Minibinder mutations against an Actinomycetes ABM domain-containing protein

This site asks a binder to satisfy two kinds of chemistry side by side. Greasy side chains on the target's helices need covering, while a neighbouring loop and strand present polar backbone groups and charges that are costly to bury without partners. The target is an ABM domain-containing protein from Actinomycetes, possibly a single domain of it, and the binder has 81 residues.

Target sequence: MTAIRSHHYRVSPEKFDEFSTRRAAVIDAVRAKHPALTATRLARLEDGSYSDVWVWESAEQMGAALADLPNTPEAFAAMSMADGNVALNGTVLQER

Starting binder: SFLEILEGLPDNYPLEEAKEIFRIVENGVSFMGIKDEEMLYKIAEILAKIFYGLSKEDQEKLLNSLSEDFRKKFEEYLKKN

A model of the two together, with the target as the first chain:
């Protein structure tokens, strides 16, 4: 079943352009080893924080990719620019 | 690796730099979903060395800067170690 990891965090406005570049690098690095990452969506919420949803083919493949993130230097570089990250795993029940 | 970067850090940071390191670690652990207890223990050990490098006054200021959940977990580590 399709799985997601939903992140919520803050990035200061003056740092956002660089953060966005570093985030793209994380995604590229992760997809190179874990093609089960099928989509990502970054949205700015009305309070200025961010919703960042990553979509995976399965929870098992997502778990394998997450276990590899500490060995992915791009992830560290991106997250050093963010604050207050909260993340939850989920299962997609419906897509229309 | 994230752990190798942390293992290379000195333990004599002034307060504002120590706060920044704790913030980065909190966000990194959360983003990466690190649940491995051995890795979390090693991370906490590194943070504790930085923490104990601060004066008692600065230790309290650092703790007050942490999120409630992160502070609670870190204090539990300090009690046991």
């Amino acid at each position: 079943m399709t799985a997601i990891r939903s992140h919520h965090y803050r990035v200061s406005p003056e740092k956002f352009d660089e953060f966005s570049t570093r985030r793209a690098a994380v995604i590229d690095a992760v997809r190179a080893k874990h093609p089960a990452l099928t989509a990502t969506r970054l949205a700015r919420l009305e309070d200025g924080s961010y919703s960042d949803v990553w979509v995976w083919e399965s929870a098992e493949q997502m778990g394998a990719a997450l276990a590899d993130l500490p060995n992915t230097p791009e992830a560290f570089a991106a997250m050093s620019m963010a604050d207050g990250n909260v993340a939850l795993n989920g299962t997609v029940l419906q897509e229309r | 690796s994230f752990l190798e970067i942390l293992e290379g850090l000195p333990d004599n940071y002034p307060l504002e730099e120590a706060k920044e390191i704790f913030r980065i670690v909190e966000n990194g652990v959360s983003f990466m979903g690190i649940k491995d207890e051995e890795m979390l223990y090693k991370i906490a050990e590194i943070l504790a060395k930085i923490f104990y490098g601060l004066s008692k006054e600065d230790q309290e200021k650092l703790l007050n800067s942490l999120s409630e959940d992160f502070r609670k977990k870190f204090e539990e580590y300090l009690k046991k170690n």

All structures and effects here come from computation, not experiment. Each variant is built on, and compared with, the best design so far, called the parent sequence. Mutations always refer to the binder.

Variant 1. Should F31Y+M32L be adopted, the target is predicted to be held more weakly. In the binder's second helix, F31 lies against target H7, W54, A75 and M79, and M32 covers target L69, P70, A75 and F76. The variant cannot be placed reliably. A buried hydroxyl or a branched leucine could each be responsible.

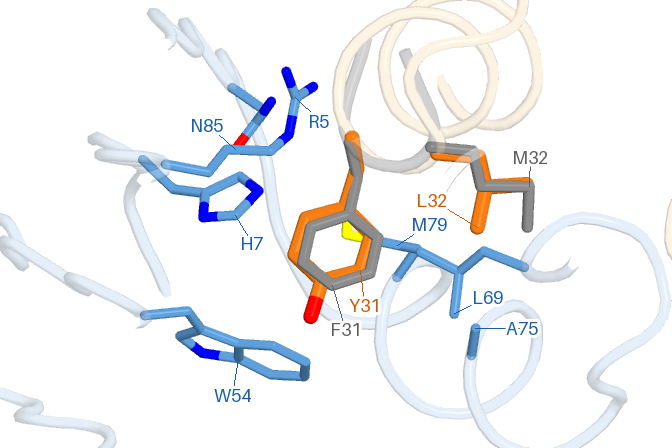
F31Y+M32L near target H7, W54, L69 and M79, with old side chains gray, new ones orange and target residues blue. Each close-up shows one of several predicted models, with close polar atoms joined by dashes; some don't hold up in repeat predictions, and the text doesn't count them.

Variant 2. Predicted affinity class for I24H: compromised. I24, also in the second helix, rests on target F76 and S80. With histidine the binding geometry becomes uncertain, which suggests that in this parent a polar ring does not make up for the lost hydrocarbon contact.

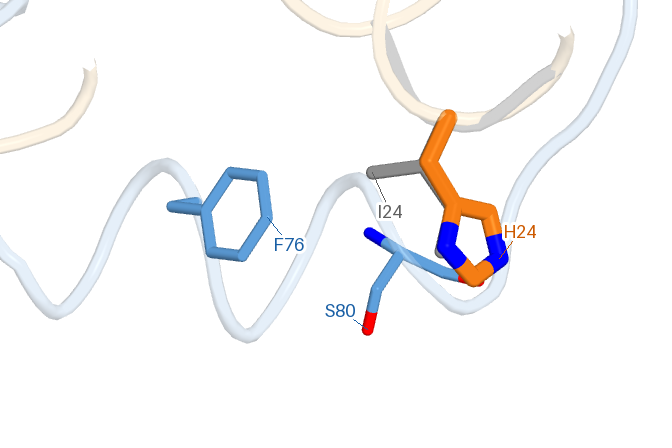
I24H beside target F76 and S80.

Variant 3. Relative to the parent sequence, F2H+I34T makes the modelled interaction much weaker. F2, in the first helix, touches target P70 and F76, and the loop residue I34 also meets P70. No dependable complex emerges. Both replacements add polarity around a nonpolar proline, a plausible shared cause.

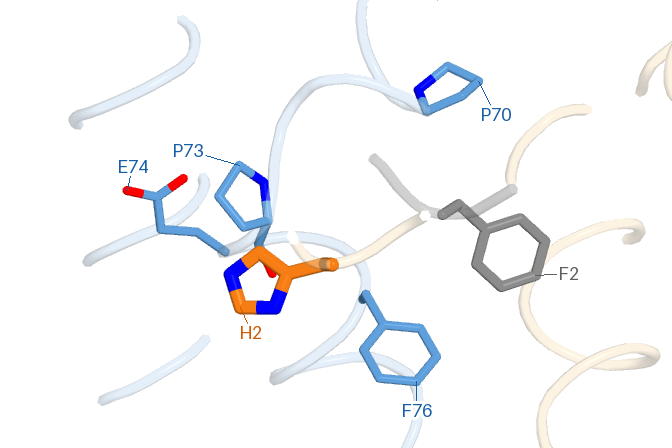
F2H, overlaid on the parent's pose, near target P70 and F76.

Variant 4. With N27R+M39Y, the target is expected to be held far more weakly. Binder N27 hydrogen-bonds to the backbone of target A82, G84 and N85, while M39, in the third helix, contacts target P70. Both replacements are bulkier and may crowd their sites, but the model settles on no arrangement that could show this.

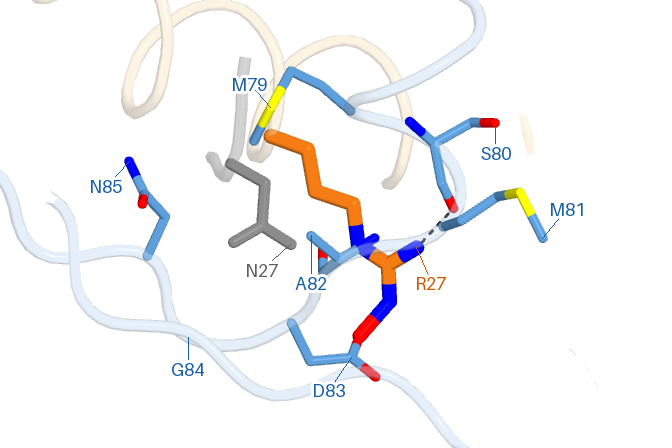
N27R by the target loop from A82 to N85.

Variant 5. Predicted affinity class for R23Y: severely compromised. From the second helix, R23 forms a salt bridge with target D83 and hydrogen-bonds to the backbone of target S80 and A82. Tyrosine has neither the charge nor the multiple donors, which probably explains why the binder no longer docks convincingly.

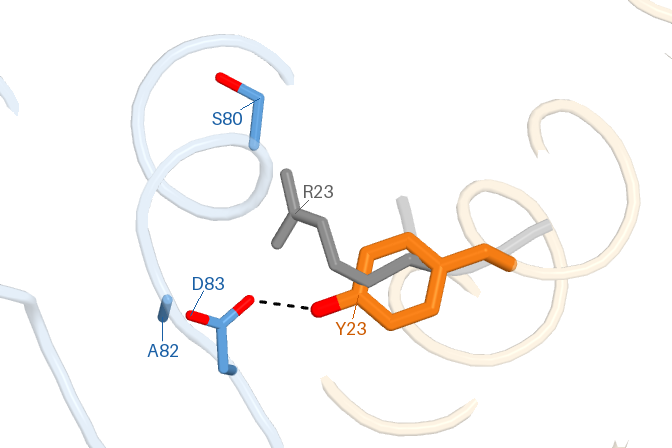
R23Y facing target S80, A82 and D83.

Variant 6. Against the parent sequence, S1F+I34P makes the computed interaction much weaker. The terminal S1 touches target N71, and I34 leans on target P70. The new placement is unresolved. Proline may distort the binder's loop, though the phenylalanine's share is unknown.

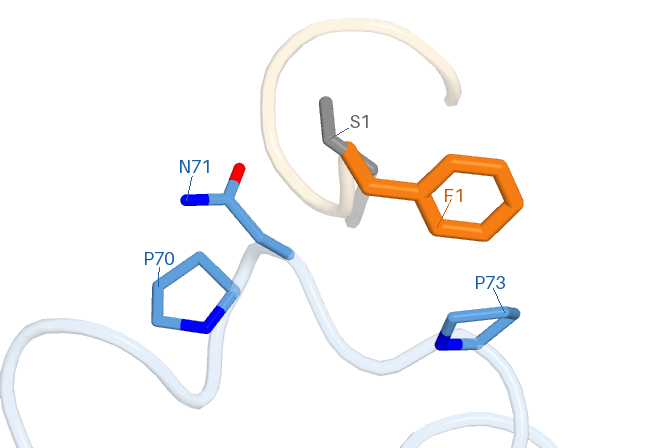
S1F near target P70, N71 and P73.

Variant 7. Should F2M be adopted, the target is predicted to be held about equally tightly. Methionine keeps the backbone hydrogen bond to target P70 and the packing against P70 and F76, so an aromatic ring seems unnecessary here. The mutation is not carried forward.

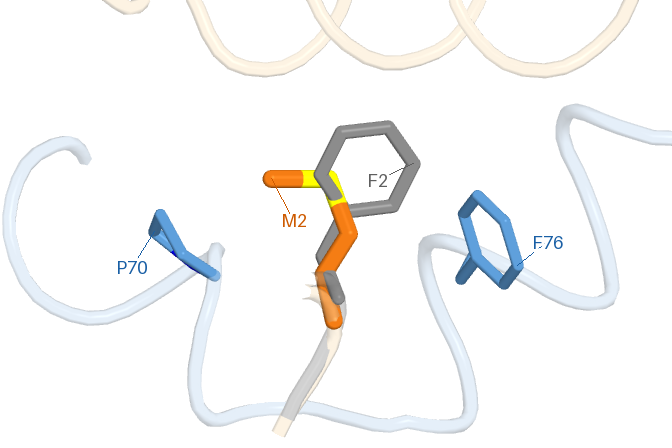
F2M against target P70 and F76.

Variant 8. Predicted affinity class for R23M: compromised. Methionine is long and flexible like arginine, but cannot pair with target D83 or donate to the nearby backbone, and the docking is again uncertain. Together with R23Y, this points to the charged head group as what matters.

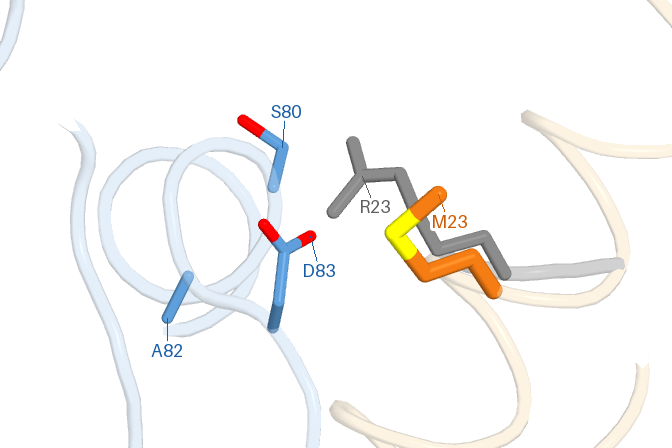
R23M opposite target S80, A82 and D83.

Variant 9. Relative to the parent sequence, I5V+F31L makes the modelled interaction much weaker. I5 reaches from the first helix to target F76, and F31 occupies the pocket by target W54 and M79. Both side chains shrink, perhaps leaving gaps, although no trustworthy structure is available to check.

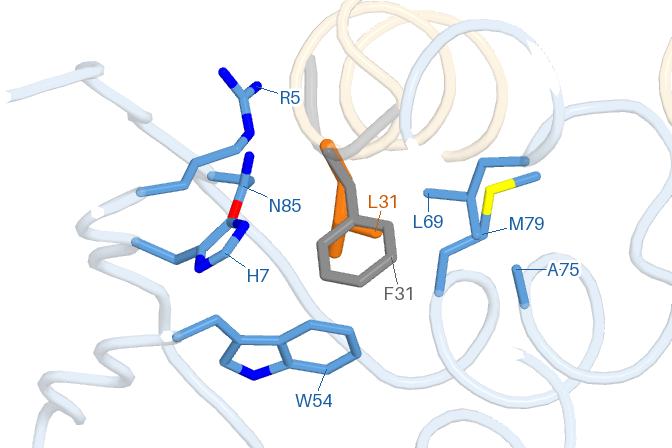
F31L among target H7, W54, A75 and M79.

Variant 10. With F31Y+G33I, the target is expected to be held far more weakly. G33, in a binder loop, only grazes target R5, and isoleucine may not tolerate glycine's backbone shape. The complex is poorly defined. Tyrosine at 31 has now accompanied two losses, but has not been tested alone.

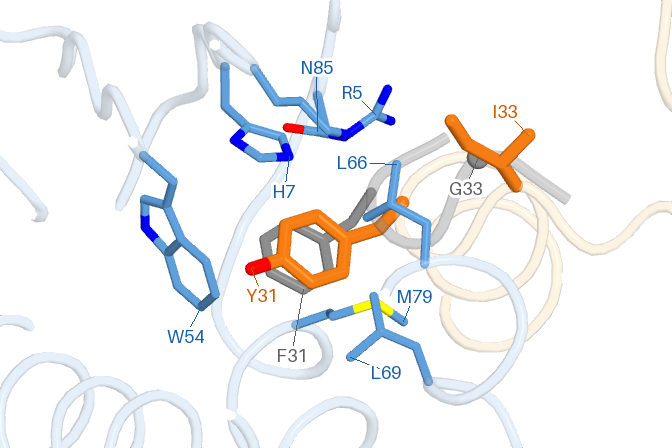
F31Y+G33I near target R5, H7, W54 and L66.

Variant 11. Predicted affinity class for F31G: compromised. Glycine could still offer the backbone hydrogen bond to target R5, but it removes the ring that meets target H7, W54, A75 and M79, and it destabilizes helices. The binder finds no clear seat, suggesting that this pocket needs filling.

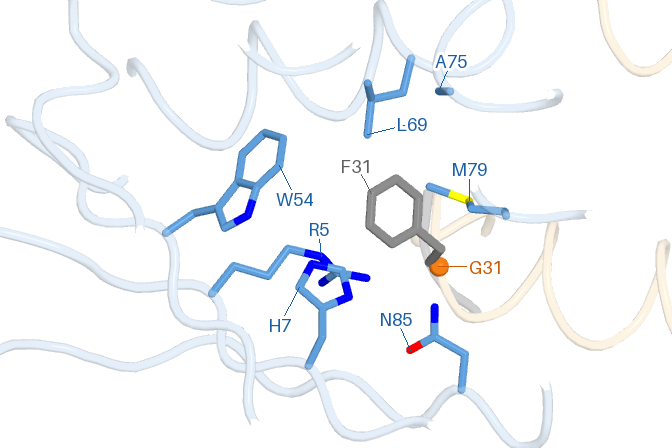
F31G by target H7, W54, A75 and M79.

Variant 12. Compared with the parent sequence, S1N+R23Y makes the computed interaction much weaker. Position 1 remains polar near target N71, but the salt bridge to target D83 is impossible and the orientation is undetermined. R23Y alone causes a similarly large loss, so little can be learned about S1N.

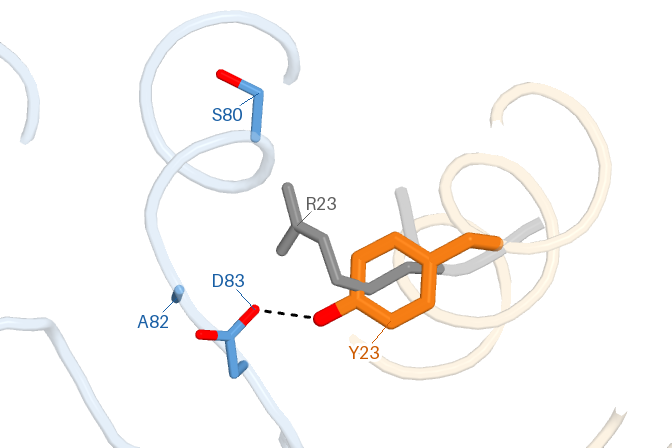
R23Y alongside target S80, A82 and D83.

Variant 13. Should S30Y+G33W be adopted, the target is predicted to be held far more weakly. S30, in the second helix, hydrogen-bonds to both backbone and side chain of target N85, and through its own backbone to target R5. Large rings replace it and the tiny G33. Crowding is a likely reason that no credible fit appears.

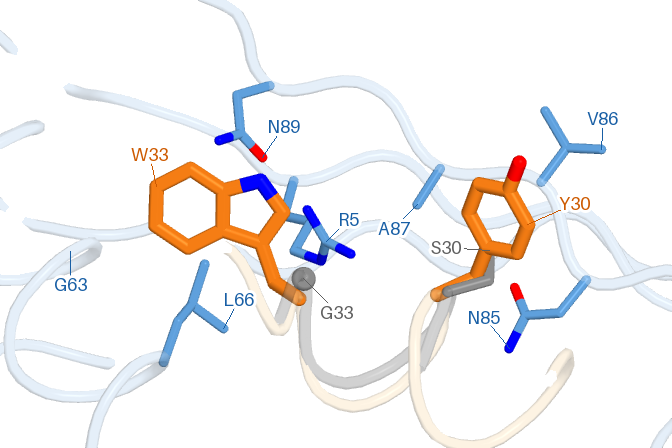
S30Y+G33W near target R5, L66, N85 and V86.

Variant 14. Predicted affinity class for N27H+S30Y: severely compromised. Both original residues hydrogen-bond to the target loop around N85, and rigid rings may be unable to follow its contour. The model is unsure where this binder sits, and the two effects cannot be separated.

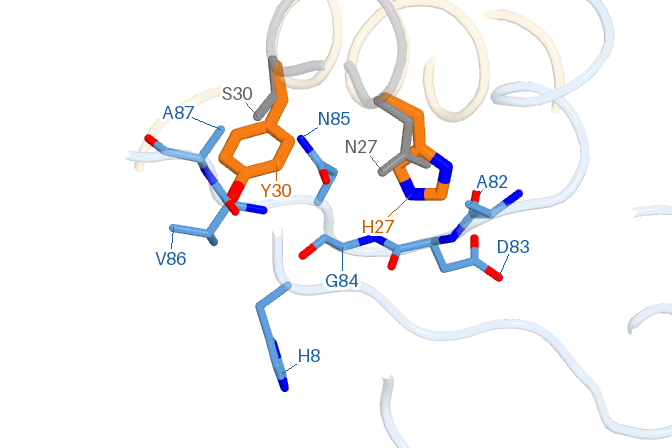
N27H+S30Y, overlaid on the parent's pose, along target A82 to V86.

Variant 15. Relative to the parent sequence, G28A+F31W makes the modelled interaction stronger. G28 has no lasting target contact, whereas A28 touches target M79 and should steady the second helix. W31 keeps the backbone bond to target R5 and the packing on H7, W54 and M79, gives up A75, and reaches Y9, V26 and N85. Binder N27 gains a hydrogen bond to the target M79 backbone, while binder S1 leaves target N71. Fuller packing probably explains the gain, though neither mutation is isolated. This becomes the parent sequence.

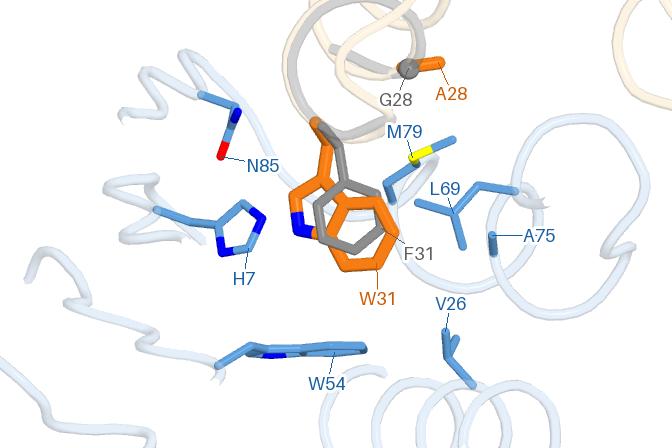
G28A+F31W among target H7, V26, W54, M79 and N85.

Variant 16. With I24V+I34A, the target is expected to be held more weakly. V24 still meets target F76 and S80, but A34 falls short of target P70. That lost contact is the visible difference, although the smaller valine may also contribute.

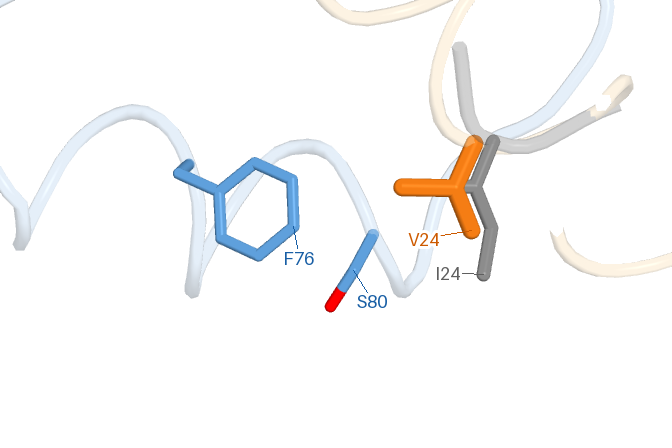
I24V next to target F76 and S80.

Variant 17. Predicted affinity class for N27K+A28E: severely compromised. N27 bonds to the target backbone at M79, A82, G84 and N85, and A28 sits against target M79. No firm binding mode is found. Burying new charges at these close contacts is probably costly.

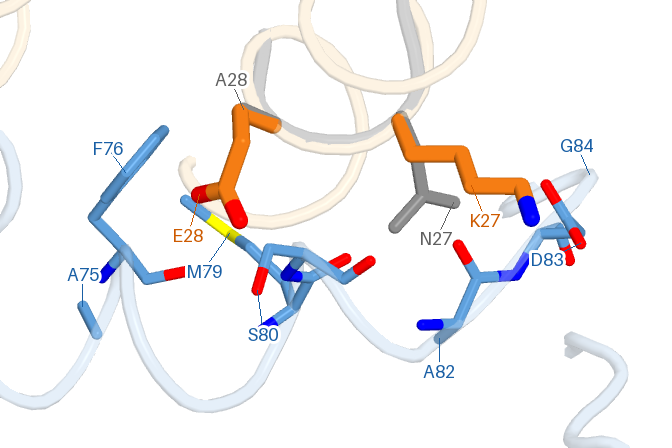
N27K+A28E, overlaid on the parent's pose, near target F76, M79 and D83.

Variant 18. Relative to the current parent sequence, F2M makes the computed interaction stronger. M2 retains the backbone bond to target P70 and the contact with F76, but no longer packs against P70. Binder A28 now reaches target F76 too. The mutation was neutral before G28A+F31W, so its value seems to depend on its neighbours, perhaps by letting the helices settle around F76. It is carried forward.

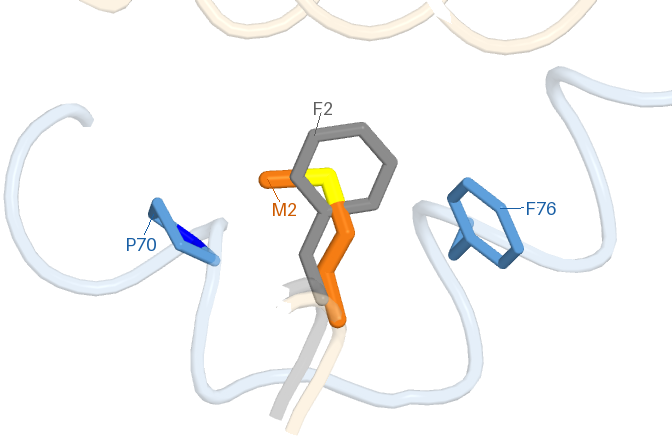
F2M beside target P70 and F76.

Variant 19. Should I24H+N27M be adopted, the target is predicted to be held more tightly. H24 keeps the packing on target F76 and S80, hydrogen-bonds to the backbone of both, and also touches M79. M27 trades asparagine's hydrogen bonds for packing on target Y9, M79, A82, D83 and N85, while binder S30 adds a backbone bond to N85. I24H alone was unfavorable in the starting binder, so it apparently needs M27, the intervening mutations, or both. The pair is kept.

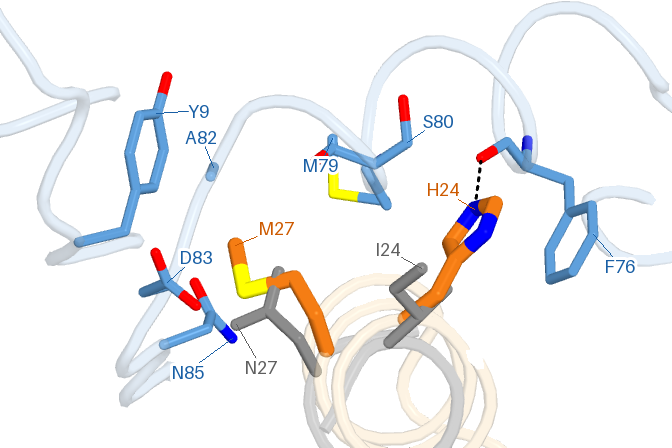
I24H+N27M against target Y9, F76, M79, S80 and N85.

The best design overall carries F2M+I24H+N27M+G28A+F31W. It has a confidently modelled interface and is predicted to bind far better than the starting binder.

Final binder: SMLEILEGLPDNYPLEEAKEIFRHVEMAVSWMGIKDEEMLYKIAEILAKIFYGLSKEDQEKLLNSLSEDFRKKFEEYLKKN

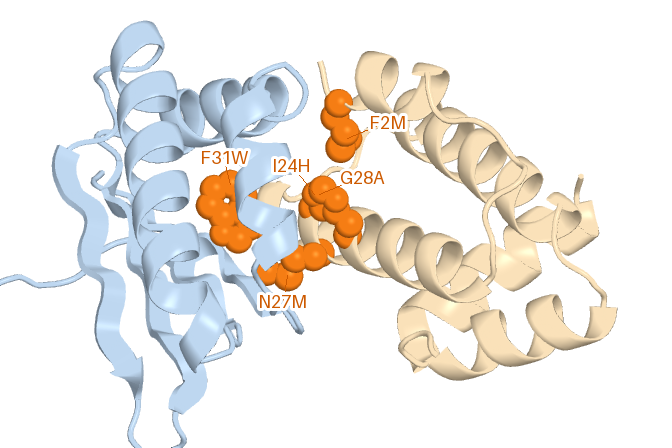
The final complex, with the target pale blue, the binder pale orange and side chains that differ from the start as orange spheres.

The predictions favor an interface carried by the binder's second helix. Position 31 suits a large aromatic side chain: in the final model, tryptophan lies against target H7, Y9, W54, L69, M79 and N85 and hydrogen-bonds to H7. Position 23 needs arginine's charge and donors for target D83 and the adjacent backbone, and a small serine at 30 bonds to target N85. Alanine at 28 and methionine at 27 cover target M79, and in their company histidine at 24 adds hydrogen bonds to the target backbone. Around target P70 and F76, the models favor nonpolar cover from binder M2, I5, L6, M32, I34 and M39.

The clearest things to avoid are an uncharged residue at 23 and an empty pocket at 31. On the less certain evidence of paired mutations, the predictions also disfavor tyrosine or leucine at 31, bulk at 30 and 33, charges at 27 and 28, and shorter or more polar side chains facing target P70.